Researcher: The target is L antigen family member 3 from Neoptera, possibly a single domain of it, and the binder is a nanobody.

Target sequence: MTDSSTIVVSLKIPFPSRREAEIAFEVLRIDNEPKRSFIEKSLKLQDNQLLVEFNGQQAKNVRVGVTSFFESLLLCCETLDQFGPPTSEKYEHY

Starting nanobody: ELQLVESGGGLVQAGGSLTVSCAASGRTFSIYLIGWSRQAPGKERELVAGIFSDPETHYADTVKGRFTISRDNAKNTLYLQMNSLKPEDTAMYYCAALTIDSELIAYLYWGQGTQVTVSG

What is the site like?

Modeller: It combines a target strand, including Val9, Leu11, Lys12 and Pro14, with a helical face running from Lys60 to Glu78. The nanobody's CDR2 meets target Arg63, CDR3 follows the strand, and CDR1, CDR3 and framework residues cover the hydrophobic patch around target Phe70 and Leu74. Numbering is sequential along each chain, not by antibody convention. All structures, and the outcomes judged from their interfaces, are computed rather than measured.

Researcher: Each step alters the working design, the best nanobody so far. What does Phe52Ile + Tyr107Asn do?

Modeller: It is predicted to bind worse. Phe52 originally rests against target Arg63 and Val66, and Tyr107 against target Pro14. Losing these rings may cost packing, but the variant has no reliable placement to inspect.

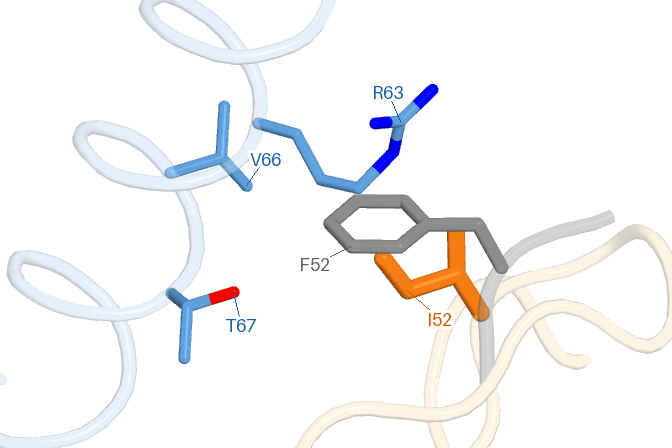
Phe52Ile near target Arg63, Val66 and Thr67, with the old side chain gray, the new one orange and target residues blue. Only one of the repeated predictions is pictured each time, with dashes for its possible hydrogen bonds; only those that persist from model to model count as bonds in the text.

Researcher: What about Tyr32Phe + His58Asp + Leu104Gly?

Modeller: This is predicted to be beneficial and becomes the working design. Leu104 only grazes target Lys12, whereas Gly104 forms a backbone-to-backbone hydrogen bond with it, perhaps helped by glycine's flexibility. Phe32 keeps target Val9 but loses Val66, and Asp58 gives up histidine's steady contact with target Thr67. No single swap can take the credit.

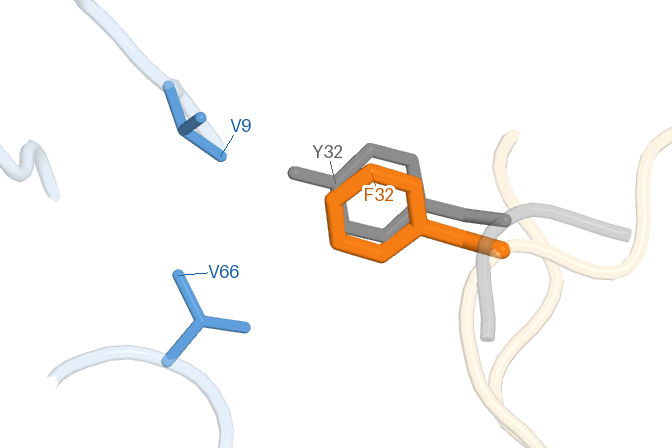
Tyr32Phe beside target Val9 and Val66.

Researcher: And Leu98Gln + Gly104Tyr?

Modeller: Predicted binding is far worse, and the pose is uncertain. The swaps put a polar amide where Leu98 meets target Phe70, and a bulky ring where Gly104 bonds to target Lys12. Either could be responsible.

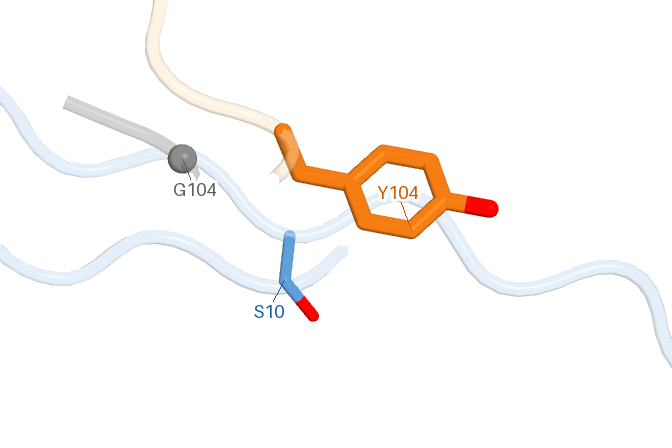
Gly104Tyr beside target Ser10.

Researcher: How does Ile105Trp + Ala106Val fare?

Modeller: It is predicted to be strongly deleterious. Ile105 lies against target Lys12 and Pro14, while Ala106 touches target Leu11 and pairs with the Lys12 backbone. Larger side chains might crowd that pairing, though no dependable pose emerges to confirm it.

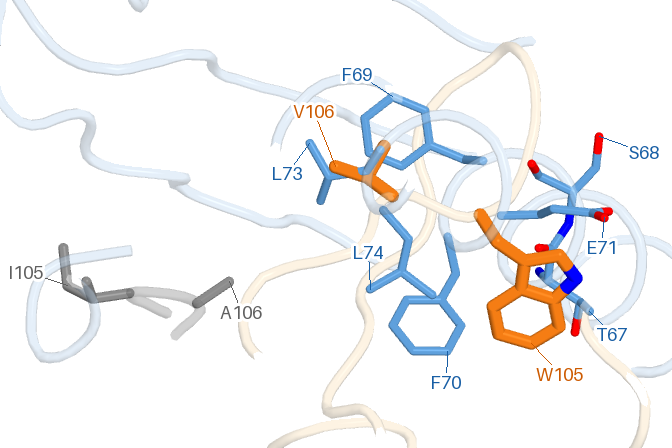
Ile105Trp + Ala106Val overlaid on the earlier design's pose, with target residues including Thr67, Phe70 and Leu74.

Researcher: What happens with Phe32Met + Glu56Asp?

Modeller: The pair is predicted to be neutral, so it is not kept. Met32 reaches target Leu11 as well as Val9, and Asp56 adds a salt bridge to the existing contact with target Arg63. These extra contacts bring no evident gain.

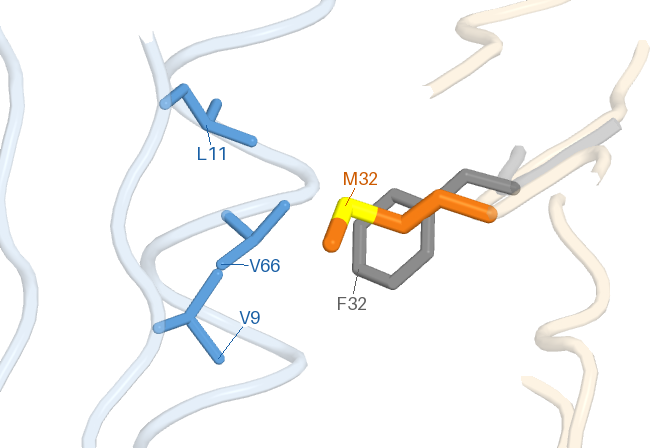
Phe32Met among target Val9, Leu11 and Val66.

Researcher: And Glu103Asp + Ile105Tyr?

Modeller: This variant is predicted to bind better, and both swaps carry forward. Glu103 hardly reaches target Lys12, but Asp103 makes a backbone hydrogen bond to it. Tyr105 keeps isoleucine's target partners, Lys12 and Pro14, offering a flat ring that suits lysine's hydrocarbon stem and proline. Either swap may supply the gain.

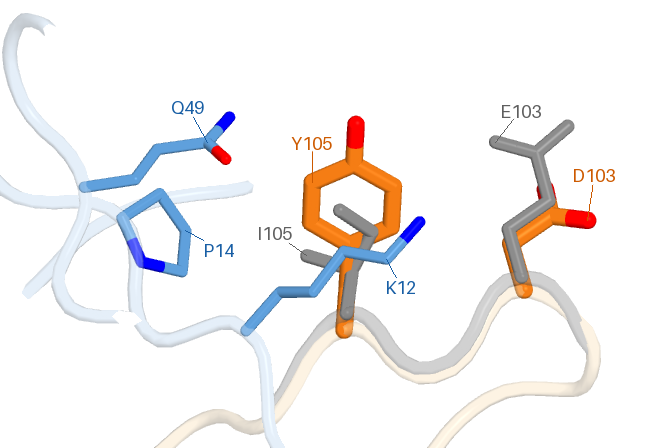
Glu103Asp + Ile105Tyr with target Lys12, Pro14 and Gln49.

Researcher: What does Tyr107Arg do?

Modeller: It is predicted to bind far worse. Tyr107 now contacts target Pro14 and His93; arginine leaves both for target Tyr94. Target Val66 also trades its contact with binder Phe52 for one with Phe32. The likely cost is losing the ring against the proline.

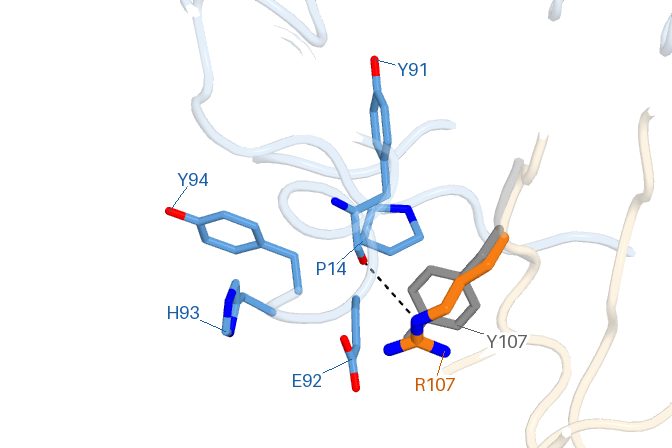
Tyr107Arg with target residues including Pro14, His93 and Tyr94.

Researcher: And Glu56Phe?

Modeller: That swap is predicted to be beneficial and joins the working design. Glutamate leans only on target Arg63, while phenylalanine spreads across Lys60, Arg63 and Val64. Although this patch is positively charged, its valine and long lysine and arginine stems apparently reward a broad nonpolar partner.

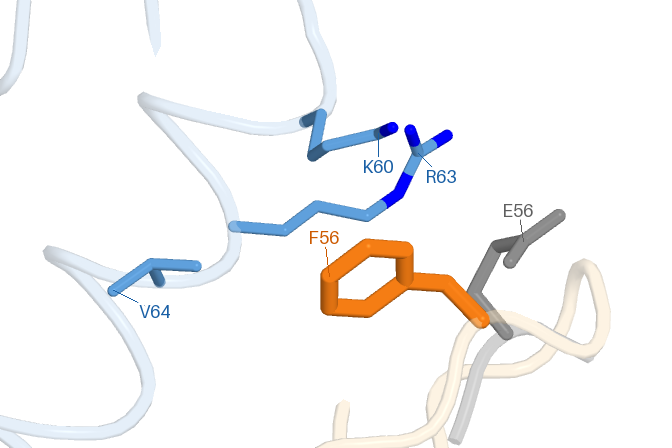
Glu56Phe beside target Lys60, Arg63 and Val64.

Researcher: What comes of Phe52Gln + Asp54Phe + Leu98Met?

Modeller: The step is predicted to be deleterious. Gln52 hydrogen-bonds to target Thr67 and the Arg63 backbone but loses Val66. Phe54 replaces the salt bridge to target Arg63 with packing, and Met98 touches target Leu11 besides Phe70. The lost charge pair or the lost ring at 52 may outweigh these additions.

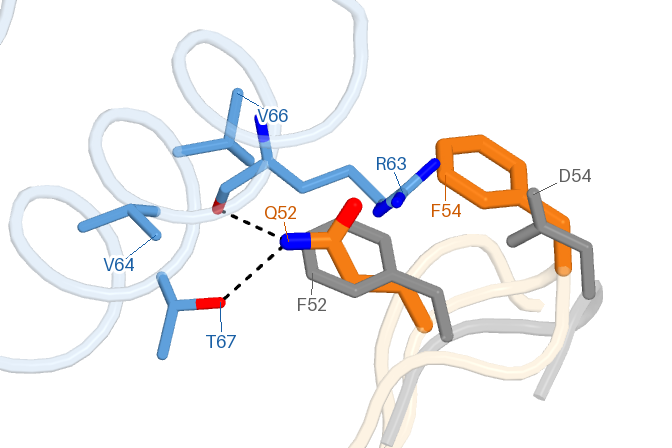
Phe52Gln + Asp54Phe with target Arg63, Val64, Val66 and Thr67.

Researcher: How about Leu33Val + Ala97Leu + Asp103Leu?

Modeller: Binding is predicted to be much worse, with no trustworthy placement. Beforehand, Leu33 sits against target Phe70, Ala97 just brushes that ring, and Asp103 bonds to target Lys12. The fit could suffer at either helix or strand.

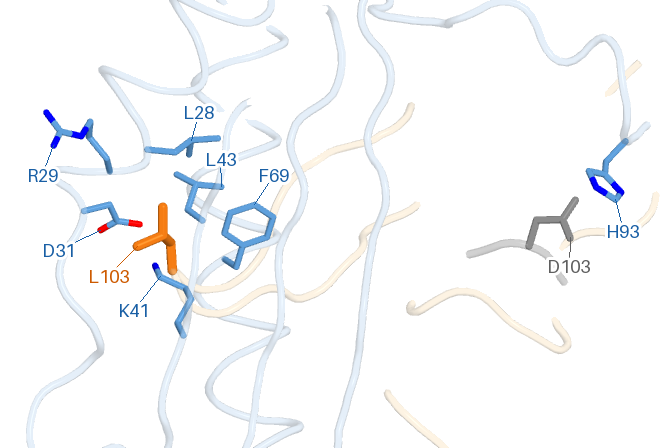
Asp103Leu overlaid on the earlier design's pose, with target residues including Leu28, Arg29 and Lys41.

Researcher: And Asp101Tyr + Gly104Glu?

Modeller: Together they are predicted to be highly deleterious. Position 101 has no lasting target contact before or after. Glu104 gains a salt bridge with target Lys12, but the backbone hydrogen bonds from binder positions 103 and 104 disappear. A charge pair may be a poor substitute for close backbone pairing here.

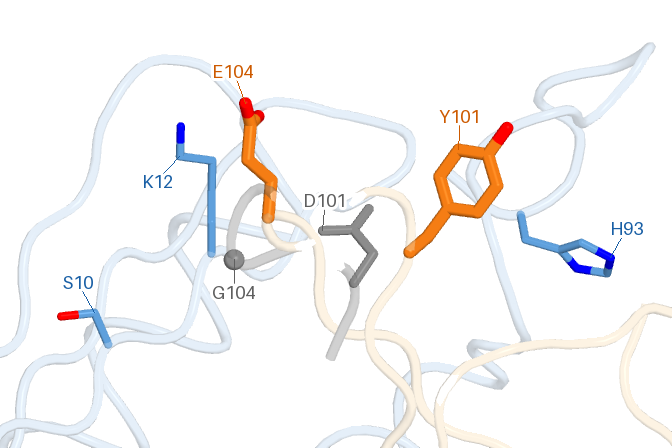
Asp101Tyr + Gly104Glu with target Ser10, Lys12 and His93.

Researcher: What about Asp54Leu + Ala96Val?

Modeller: The variant is predicted to bind far worse and cannot be placed with confidence. Leucine cannot keep Asp54's salt bridge to target Arg63, and valine may be too bulky where Ala96 meets target Leu74. Their effects cannot be separated.

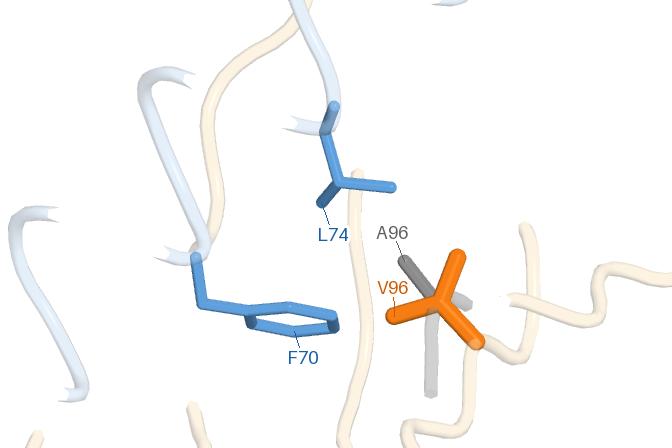
Ala96Val beside target Phe70 and Leu74.

Researcher: How does Tyr107Met fare?

Modeller: It is predicted to be deleterious. Tyr107 here touches target Pro14 and Lys90; methionine keeps only Pro14, and binder Phe56 loses target Val64. A flexible nonpolar chain seems an incomplete replacement for tyrosine's ring.

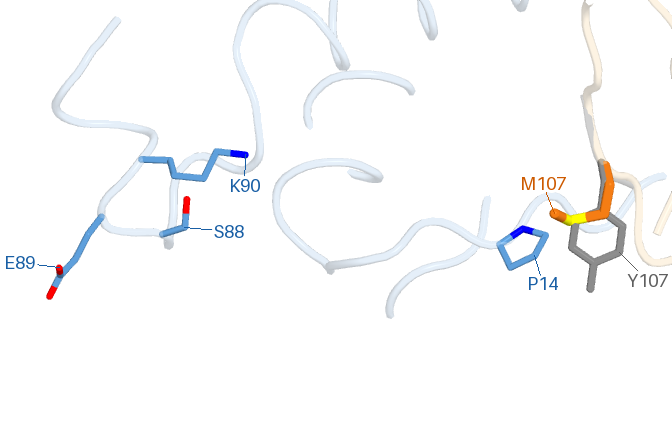
Tyr107Met with target Pro14, Ser88, Glu89 and Lys90.

Researcher: And Thr99Ser + Asp101Ala + Tyr109Asp?

Modeller: Predicted binding is much worse, and no reliable pose emerges. None of the original residues touches the target consistently, so the contacts do not explain this result.

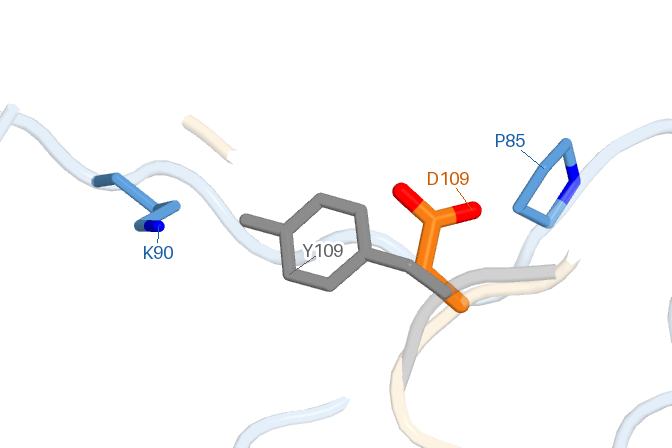
Tyr109Asp overlaid on the earlier design's pose, with target Pro85 and Lys90.

Researcher: What does Phe52Trp + Asp58Tyr + Leu108Ile do?

Modeller: It is predicted to bind worse. Trp52 retains target Arg63 and Val66 and adds a hydrogen bond to Thr67. Asp58 by now touches that threonine, as does Tyr58. Ile108 keeps target Phe70, Leu73 and Leu74 but loses Cys77, so its different branching may contribute.

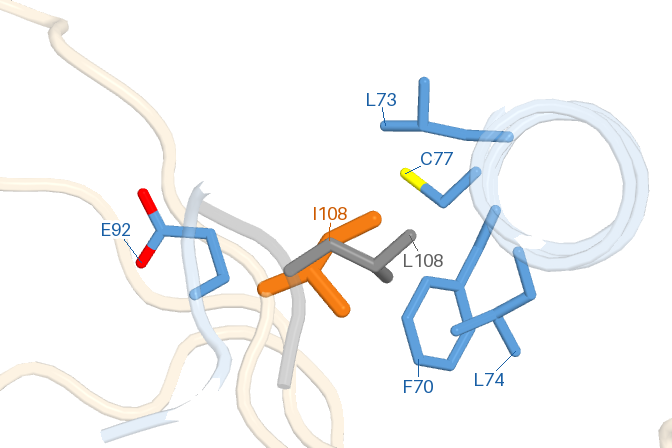
Leu108Ile with target residues including Phe70, Leu73, Leu74 and Cys77.

Researcher: And Leu33Ile + Asp101Asn + Gly104Ser?

Modeller: This step is predicted to be neutral, leaving the working design unchanged. Ile33 touches target Thr67 besides Phe70, position 101 still lacks a steady partner, and Ser104 preserves the backbone pairing with target Lys12, suggesting that a small side chain fits. Binder Asp103 loses its bond to that lysine, while Phe32 gains target Leu11 and Val66, and Tyr107 gains target His93.

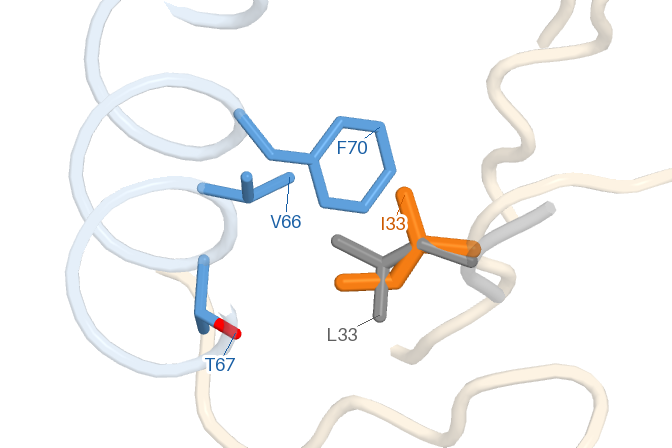
Leu33Ile beside target Val66, Thr67 and Phe70.

Researcher: Which design is best overall?

Modeller: The one carrying Tyr32Phe + Glu56Phe + His58Asp + Glu103Asp + Leu104Gly + Ile105Tyr. It is predicted to bind far better than the start, with moderate confidence in its modelled interface.

Its sequence: ELQLVESGGGLVQAGGSLTVSCAASGRTFSIFLIGWSRQAPGKERELVAGIFSDPFTDYADTVKGRFTISRDNAKNTLYLQMNSLKPEDTAMYYCAALTIDSDGYAYLYWGQGTQVTVSG

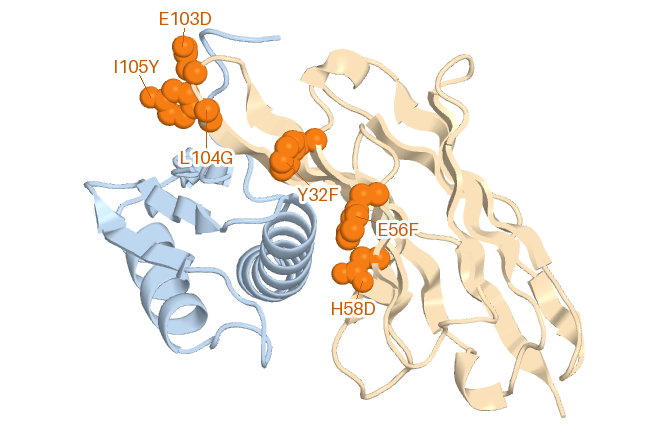
The final complex, with the target pale blue, the binder pale orange and side chains that differ from the start as orange spheres.

Researcher: What does this target want from a binder?

Modeller: Along the strand, the predictions favor backbone pairing with target Lys12, through a small residue at binder 104 and alanine at 106. Tyr105 and Tyr107 cover target Pro14, and single swaps support keeping the ring at 107.

Around target Arg63, they favor phenylalanine at binder 56, the only gain traced to one swap, alongside Phe52 and the acidic Asp54. Nonpolar binder residues Leu33, Leu47, Ala96, Leu98, Leu108 and Trp110 cover the patch around target Phe70 and Leu74, and framework Arg45 forms a salt bridge with target Glu78.

The predictions argue against replacing binder Tyr107. Less directly, because the swaps come in groups, they disfavor large side chains at 104, extra bulk at 96 or 106, a polar residue at 98, and replacing Phe52 or Asp54. Added hydrogen bonds or salt bridges are not favored when they come at the expense of existing packing or backbone pairing.